# Fitting a minibinder around a tryptophan

A tryptophan, with its broad, flat ring, sat amid a mostly helical patch of greasy and charged side chains on a DUF4254 domain-containing protein from Nocardia. That protein, possibly one domain of it, was the target for a 65-residue minibinder.

Target sequence: MYTVTAMSATTPFPSCEELLSAVRGHRISAHPLTGLAREFGRMHRRQLHLDEPADRRHRNALIRRVDEWVANHLPPPHPASTLHPESMGTVIDRLAETQVLAFHLLMTIEPSHPSVHKAWYQLAELRDNYTDLTTAVTHRALRLPCTPIP

Starting binder: MSKKESLLDLLIKLAKEGEKGNLDEAIKEIKKVLNSDDDDDDDDEEDRKAAKKMLKYLEALKKQQ

The two are predicted to dock like this:
């Protein structure tokens, strides 16, 4: 029997902290999305360090894997919920890309340069937006675009 | 209870706090973390380098006030 405190249901999503720690390559939680976040981080760092063109197929494959996890682990959305314009895979990809850039700039250019602050401020906004998004999805106020299960 | 904030999460928070002009508190928080860890977090040495650079940024901003 599991009826102790239904009012404080935990979200099925990892915290933004867990995702961003995984993107950095730190110790990750068992949550499958943190593993994918780690792969996003490796991909974006490789592109940045090796000056390689964006690998759209690899990026899209990671996005699809996130969206498939979401489709398999959330209840069907309520038809009246508001549709968020980006899939969870797209959101995590943007978080990872922005964090990789923010660290790169902080470590390679003058810390007082406006681009450093701009990148870190953007990362902070994306963190807050992710937290709001997962809360809204957990409470079924928003729904995510979903990829059909193959 | 209160959970220990990761260095990464602190850096993100301080970027917003610095914009709002709360520089003395931001500098205090980052110095506290840099001086007081770290029993299980030896894998964050690049994050510690980033934190030291963020501290220099915040201190430079404070001098301009």
């Amino acid at each position: 029997m599991y009826t102790v405190t239904a009012m404080s249901a935990t979200t099925p999503f990892p915290s933004c902290e867990e995702l961003l720690s995984a993107v950095r390559g730190h110790r990750i939680s068992a949550h499958p999305l943190t593993g994918l976040a780690r792969e996003f981080g490796r991909m974006h760092r490789r592109q940045l360090h090796l000056d390689e063109p964006a690998d759209r197929r690899h990026r899209n494959a990671l996005i699809r894997r996130v969206d498939e996890w979401v489709a398999n682990h959330l209840p069907p959305p309520h038809p009246a919920s508001t549709l968020h314009p980006e899939s969870m895979g797209t959101v995590i990809d943007r978080l990872a890309e922005t964090q990789v850039l923010a660290f790169h700039l902080l470590m390679t250019i003058e810390p007082s340069h406006p681009s450093v602050h701009k990148a870190w401020y953007q990362l902070a906004e994306l963190r807050d937006n992710y937290t709001d998004l997962t809360t809204a999805v957990t409470h079924r106020a928003l729904r995510l675009p979903c990829t059909p299960i193959p | 209870m209160s959970k220990k904030e990761s260095l990464l999460d602190l850096l993100i928070k301080l970027a917003k706090e610095g914009e709002k002009g709360n520089l003395d508190e931001a500098i205090k928080e980052i110095k506290k973390v840099l001086n007081s860890d770290d029993d299980d977090d030896d894998d964050d040495e690049e994050d510690r380098k980033a934190a030291k650079k963020m501290l220099k940024y915040l201190e430079a901003l404070k001098k301009q006030q």

All structures and binding effects here were computed rather than observed.

The binder's first helix crossed the target's Trp120, while its third lay along the target's Phe103, Met107 and Pro111. A script chose the replacements. Each variant was built from and compared with the reference, the best design so far, and its replacements were kept only if it improved on that design.

## 1. Ala15, Glu19 and Tyr57

With glutamate in place of Ala15, histidine in place of Glu19 and phenylalanine in place of Tyr57, the binder was predicted to underperform the reference. His19 let go of the target's Tyr121, Phe57 lost the target's Ser112, and Asp9's salt bridge to the target's Arg127 broke. No single cause stood out.

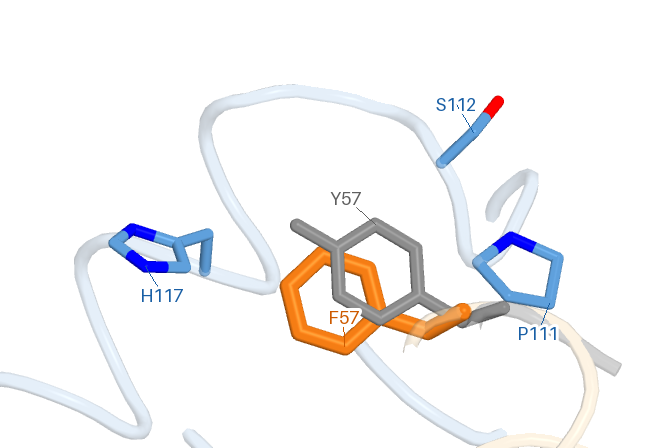
Phenylalanine (orange) in place of Tyr57 (gray), with the target's Pro111, Ser112 and His117 (blue). Each close-up shows one of several predicted models, with close polar atoms joined by dashes; only those that persist from model to model count as bonds in the text.

## 2. Ile12, Lys16 and Met54

Valine in place of Ile12, arginine in place of Lys16 and threonine in place of Met54 seemed to hurt predicted binding badly. No reliable complex emerged. Ile12 and Met54 had both touched the target's Trp120, so shortening them may have left its ring poorly covered.

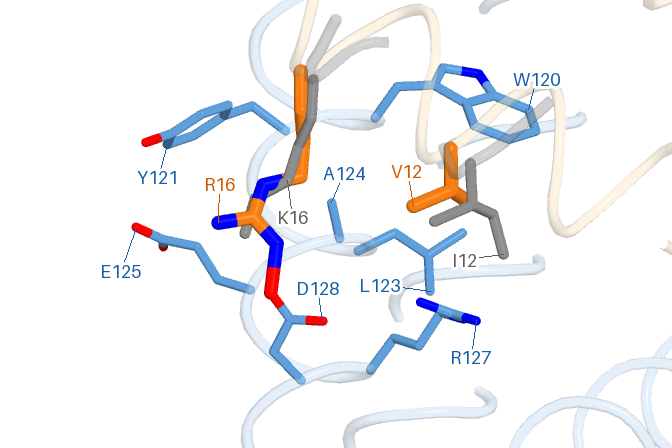
Valine in place of Ile12 and arginine in place of Lys16, near the target's Trp120, Arg127 and Asp128.

## 3. Leu8

The variant with isoleucine in place of Leu8 was computed to bind much like the reference. The new side chain kept the target's Phe103 and exchanged its Leu20 and Gln99 for Arg24, apparently an even trade.

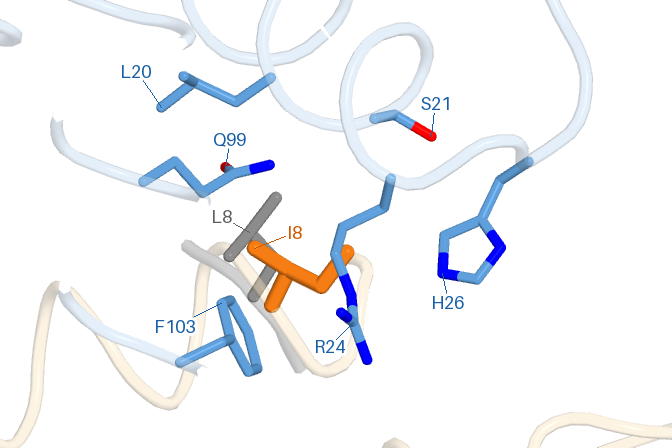
Isoleucine in place of Leu8, among the target's Leu20, Arg24 and Phe103.

## 4. Leu8, Asp47 and Lys53

Phenylalanine in place of Leu8, lysine in place of Asp47 and tyrosine in place of Lys53 made a far poorer predicted binder. Its placement was uncertain. Asp47 had paired with the target's Arg24, so reversing its charge may have caused repulsion, though either new ring could also have crowded the interface.

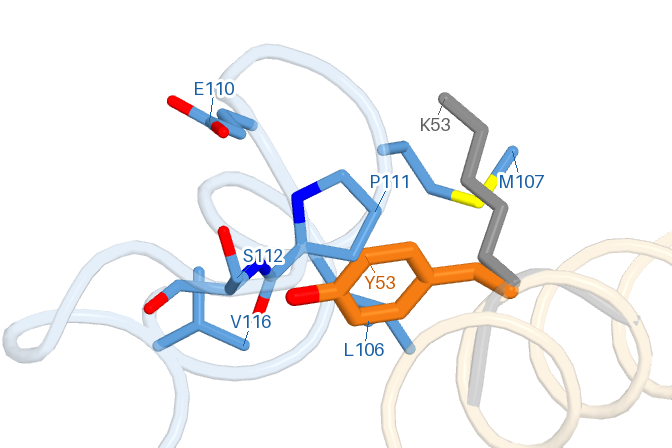
Tyrosine in place of Lys53, laid onto the reference's pose near the target's Leu106 and Met107.

## 5. Asp9, Lys16 and Glu46

With asparagine in place of Asp9, isoleucine in place of Lys16 and glutamine in place of Glu46, the modelled binder held about as strongly as the reference. Salt bridges to the target's Arg127 and Asp128 vanished, but so did Asp9's like-charge encounter with the target's Glu17. Ile16 rested against the target's Ala124 and Arg127, perhaps also compensating.

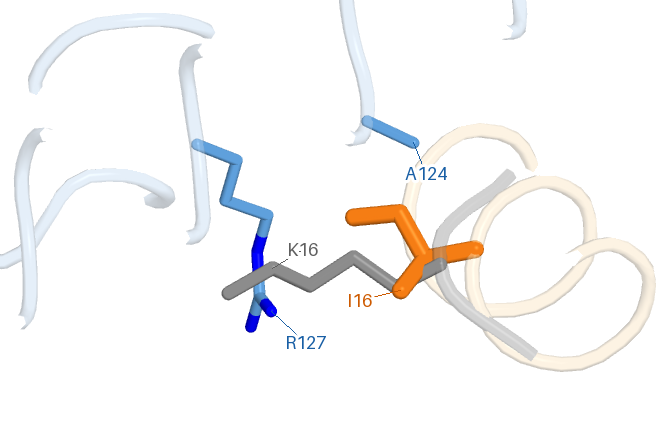
Isoleucine in place of Lys16 by the target's Ala124 and Arg127, with the old binder laid onto the new pose.

## 6. Glu19

With methionine in place of Glu19, predicted binding matched the reference. Methionine reached beyond the target's Tyr121 to its His117 and Trp120, yet the extra contact brought no evident benefit.

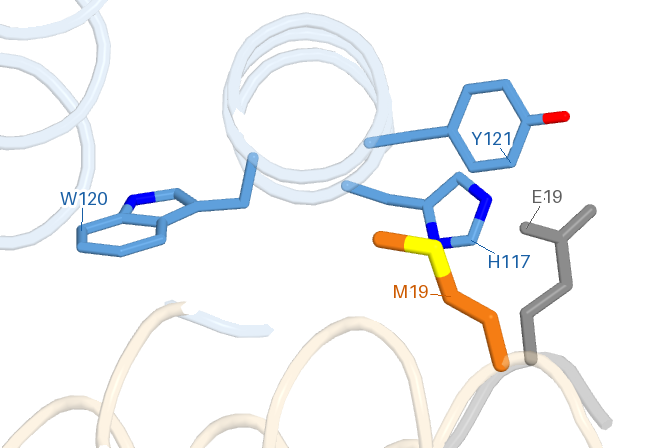
Methionine in place of Glu19, beside the target's His117, Trp120 and Tyr121.

## 7. Leu8, Lys49 and Lys53

Isoleucine in place of Leu8, arginine in place of Lys49 and alanine in place of Lys53 seemed not to matter for predicted binding. Ile8 and Arg49 stayed against the target's Phe103 and Met107, respectively. Ala53 lost Met107 but kept the target's Leu106, suggesting that lysine's length was dispensable.

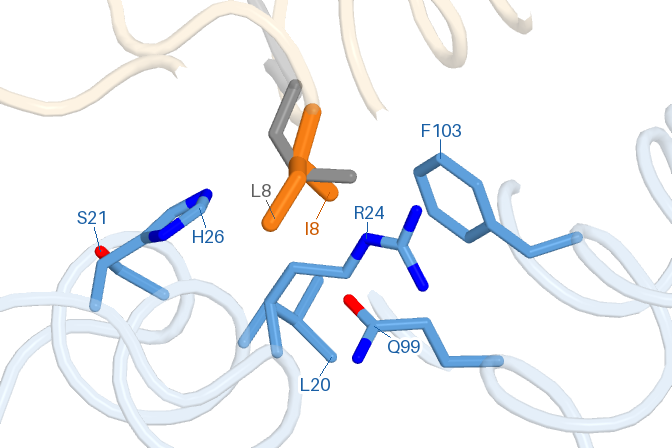
Isoleucine in place of Leu8, near the target's Leu20, Arg24 and Phe103.

## 8. Ala15, Asp47 and Tyr57

The variant with arginine in place of Ala15, asparagine in place of Asp47 and isoleucine in place of Tyr57 was a much weaker predicted binder. It found no dependable position. Bulk beside the target's Trp120, lost charge opposite its Arg24 and reshaping near its Pro111 were all possible causes.

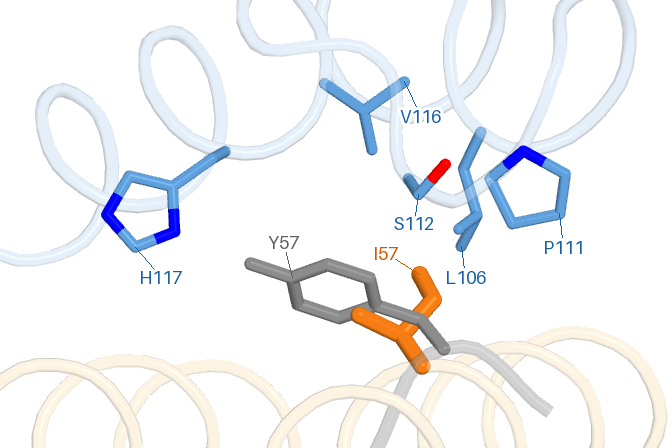
Isoleucine in place of Tyr57, near the target's Pro111, Val116 and His117.

## 9. Tyr57

Methionine in place of Tyr57 made a better predicted binder, which became the reference. Met57 kept the target's Pro111 and His117 but traded polar Ser112 for greasy Val116. A flexible, unbranched chain probably fitted this recess better than a rigid ring.

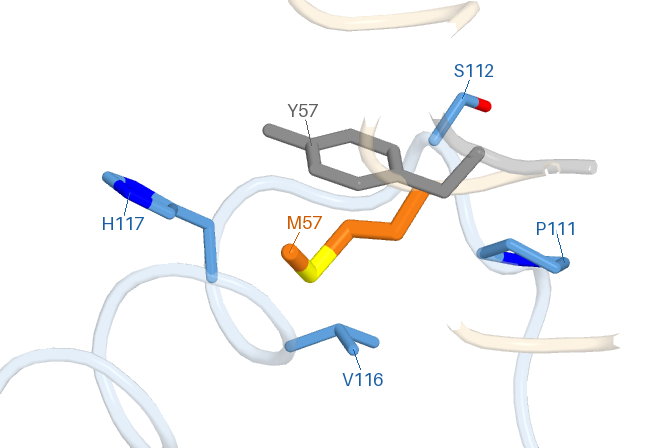
Methionine in place of Tyr57, with the target's Pro111, Ser112, Val116 and His117.

## 10. Glu19, Asp44 and Glu46

With serine in place of Glu19 and leucine in place of both Asp44 and Glu46, expected binding was about as strong as the reference's. Ser19 hydrogen-bonded to the target's His117, Leu44 stayed against the target's His26, and position 46 still only grazed the surface.

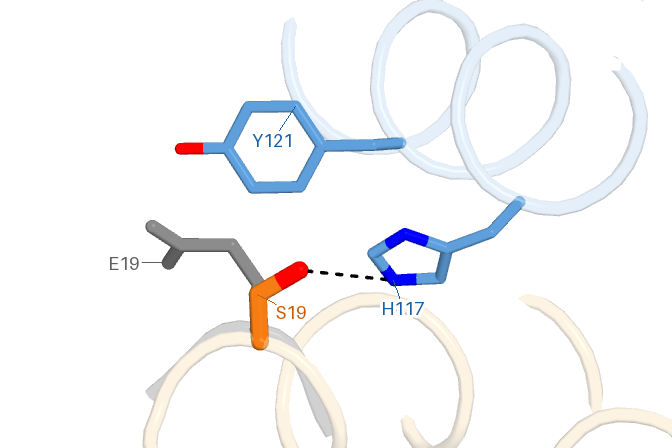
Serine in place of Glu19, beside the target's His117 and Tyr121.

## 11. Ala15, Glu46 and Met57

With glycine in place of Ala15, tyrosine in place of Glu46 and phenylalanine in place of Met57, the binder was computed to trail the reference. Tyr46 gained packing on the target's Arg24, Phe103 and Met107, but Gly15 lost the target's Trp120 and Phe57 lost its Val116. Glycine may also have loosened the helix.

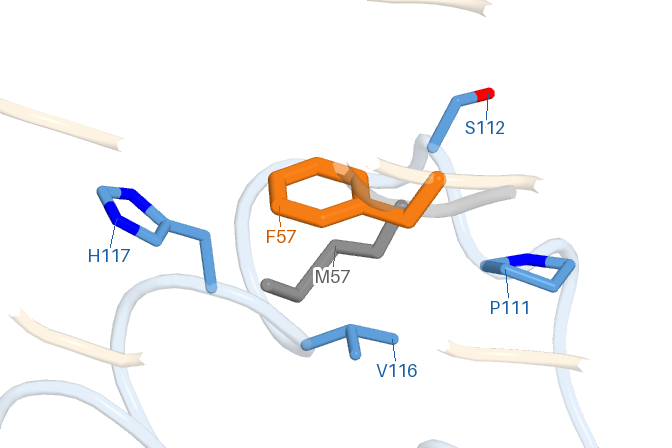
Phenylalanine in place of Met57, near the target's Pro111, Val116 and His117.

## 12. Leu11, Asp47 and Ala60

Arginine in place of Leu11, asparagine in place of Asp47 and leucine in place of Ala60 severely hurt predicted binding. No trustworthy arrangement was found. Arginine brought charge to a hydrophobic contact with the target's Trp120, while asparagine again removed a charged partner of the target's Arg24. Either could have been costly.

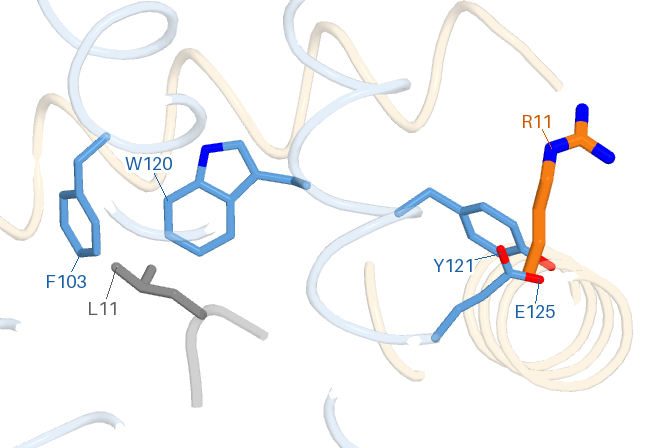
Arginine in place of Leu11, laid onto the reference's pose near the target's Phe103 and Trp120.

## 13. Leu8, Leu11 and Asp44

The variant with methionine in place of Leu8, phenylalanine in place of Leu11 and glutamate in place of Asp44 was no different from the reference in predicted binding. Met8 reached the target's Trp120 and Phe11 its Leu106, but contacts with the target's Leu20 and His26 disappeared, possibly cancelling those gains.

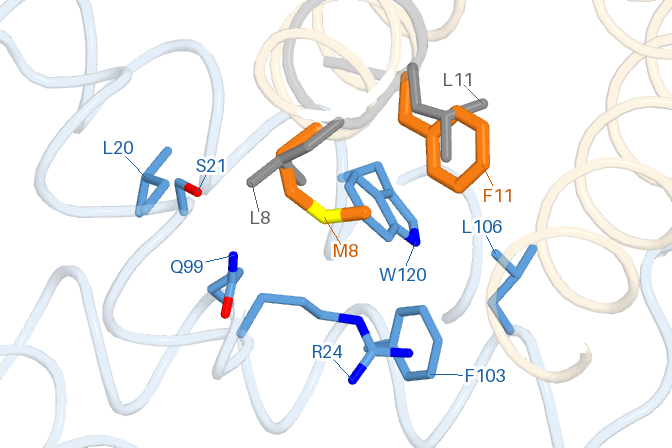
Methionine in place of Leu8 and phenylalanine in place of Leu11, with the target's Phe103, Leu106 and Trp120.

## 14. Ala15

Arginine in place of Ala15 made a poorer predicted binder than the reference. Alanine had nestled against the target's Trp120, whereas arginine merely brushed its Tyr121. The binder's Lys16 and Glu19 lost contacts too, suggesting a snug spot where added bulk displaced the helix.

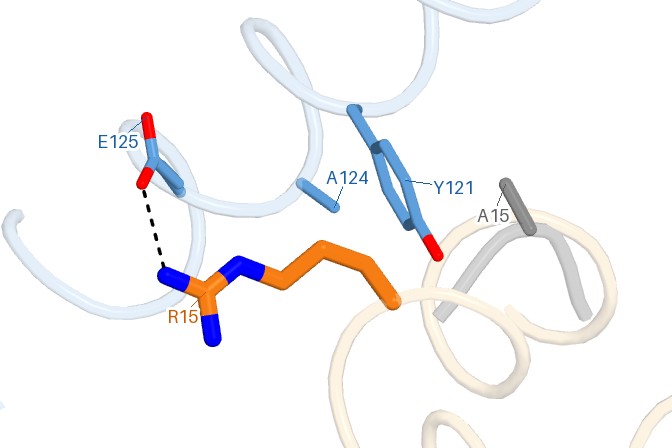
Arginine in place of Ala15 near the target's Tyr121, with the old binder laid onto the new pose.

## 15. Ile12, Glu19 and Lys53

With methionine in place of Ile12, glutamine in place of Glu19 and asparagine in place of Lys53, the binder was predicted to bind more strongly, and all three were carried forward. Met12 kept isoleucine's contacts and extended to the target's Leu20, while Asn53 hydrogen-bonded to the backbone of the target's Leu106. Gln19 packed as glutamate had, and the binder's Glu46 gained a salt bridge to the target's Arg24. The credit could not be divided.

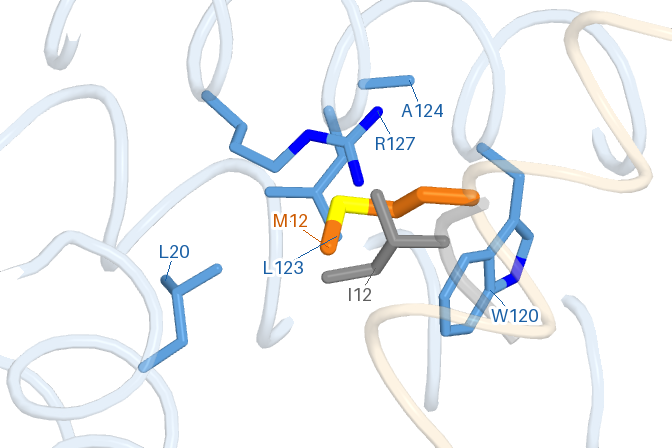
Methionine in place of Ile12, among the target's Leu20, Trp120, Leu123 and Arg127.

## 16. Asp9

With tyrosine in place of Asp9, predicted binding fell below the reference. The ring only skimmed the target's Glu17, and the salt bridge to its Arg127 disappeared. Since variant 5 had tolerated losing that bridge, the accompanying loss of Leu8's and Glu46's contacts with the target's Arg24 may also have mattered.

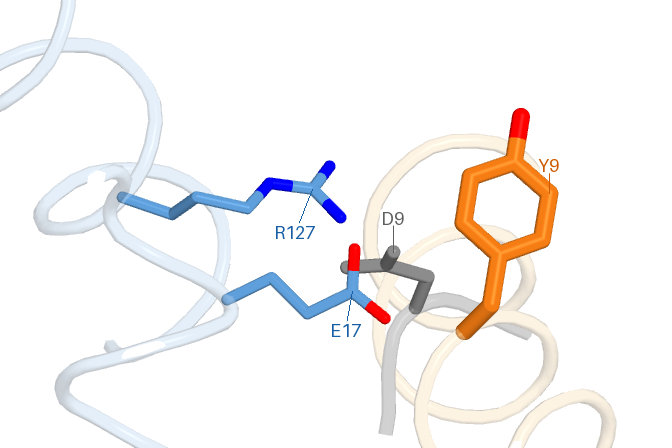
Tyrosine in place of Asp9, with the target's Glu17 and Arg127.

## 17. Leu7, Leu11 and Gly18

Arginine in place of Leu7, phenylalanine in place of Leu11 and valine in place of Gly18 helped predicted binding, giving a new reference. Phe11 spanned the target's Leu106 and Trp120, Val18 settled against the target's His117, and Arg7 made no lasting contact. Fuller hydrophobic packing was a plausible cause, though Phe11 had brought no net gain in variant 13.

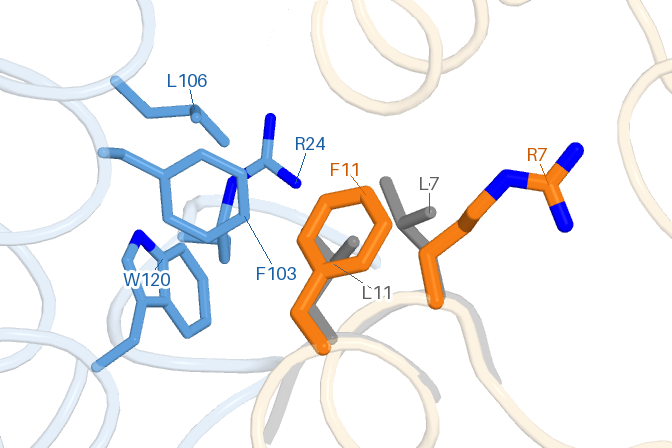
Phenylalanine in place of Leu11 and arginine in place of Leu7, with the target's Arg24, Leu106 and Trp120.

## 18. Ala15, Val18 and Glu46

The variant with serine in place of Ala15, isoleucine in place of Val18 and valine in place of Glu46 was a far weaker predicted binder. Ser15 added a hydrogen bond to the backbone of the target's Trp120, and Ile18 kept the target's His117. Val46 forfeited the salt bridge to the target's Arg24, the clearest loss, though hardly a full explanation.

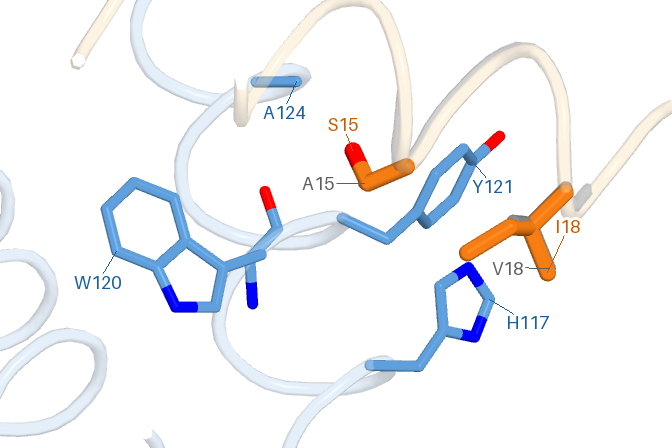
Serine in place of Ala15 and isoleucine in place of Val18, beside the target's His117, Trp120 and Tyr121.

## 19. Met12, Asn22 and Asn35

Isoleucine in place of Met12, glycine in place of Asn22 and lysine in place of Asn35 made a much poorer predicted binder. Ile12 fell short of the target's Leu20, and Leu8 and Ala15 also shed contacts. That pointed toward methionine's reach, although the other replacements, neither steadily touching the target, could have affected the fold.

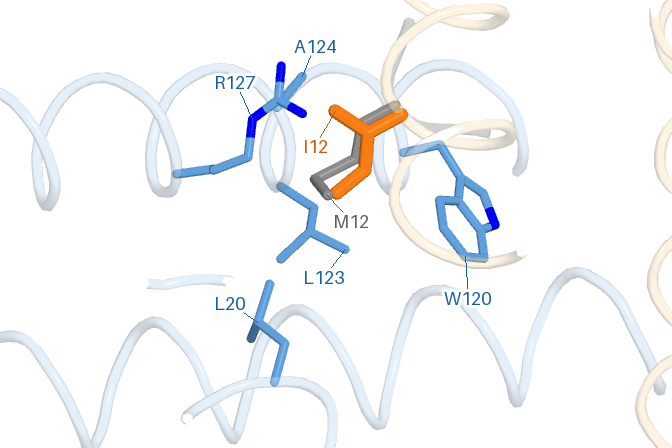
Isoleucine in place of Met12, with the target's Leu20, Trp120 and Leu123.

## What the predictions favored

Variant 17 was the best overall, with a confidently modelled interface and far better predicted binding than the start.

Final binder: MSKKESRLDLFMKLAKEVQKGNLDEAIKEIKKVLNSDDDDDDDDEEDRKAAKNMLKMLEALKKQQ

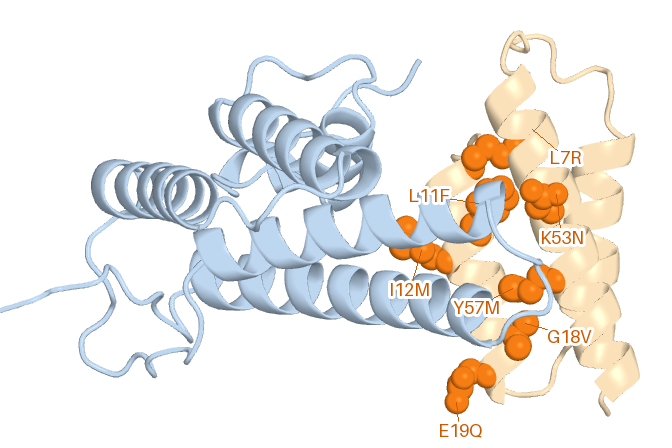
The final complex, with the target pale blue, the binder pale orange and side chains that differ from the start as orange spheres.

The predictions favored a hydrophobic cluster around the target's Trp120, built from the binder's Leu8, Phe11, Met12, Ala15 and Met54. Position 8 accepted several aliphatic shapes, while position 12 appeared to need length. Every variant that replaced Ala15 fared worse, though only arginine was tried alone.

Toward the target's Pro111, Val116 and His117, the clearest preference was flexible methionine at binder position 57. Hydrophobic Val18 and hydrogen-bonding Asn53 arrived in favorable combinations, and position 19 was tolerant. Acidic side chains at 46 and 47 appeared to suit the target's Arg24, and every variant lacking Asp47 did far worse, always alongside other changes.

The predictions argued against bulk at binder position 15 and rings at 9 or 57, and more tentatively against charge at 11 or shorter side chains at 12 and 54.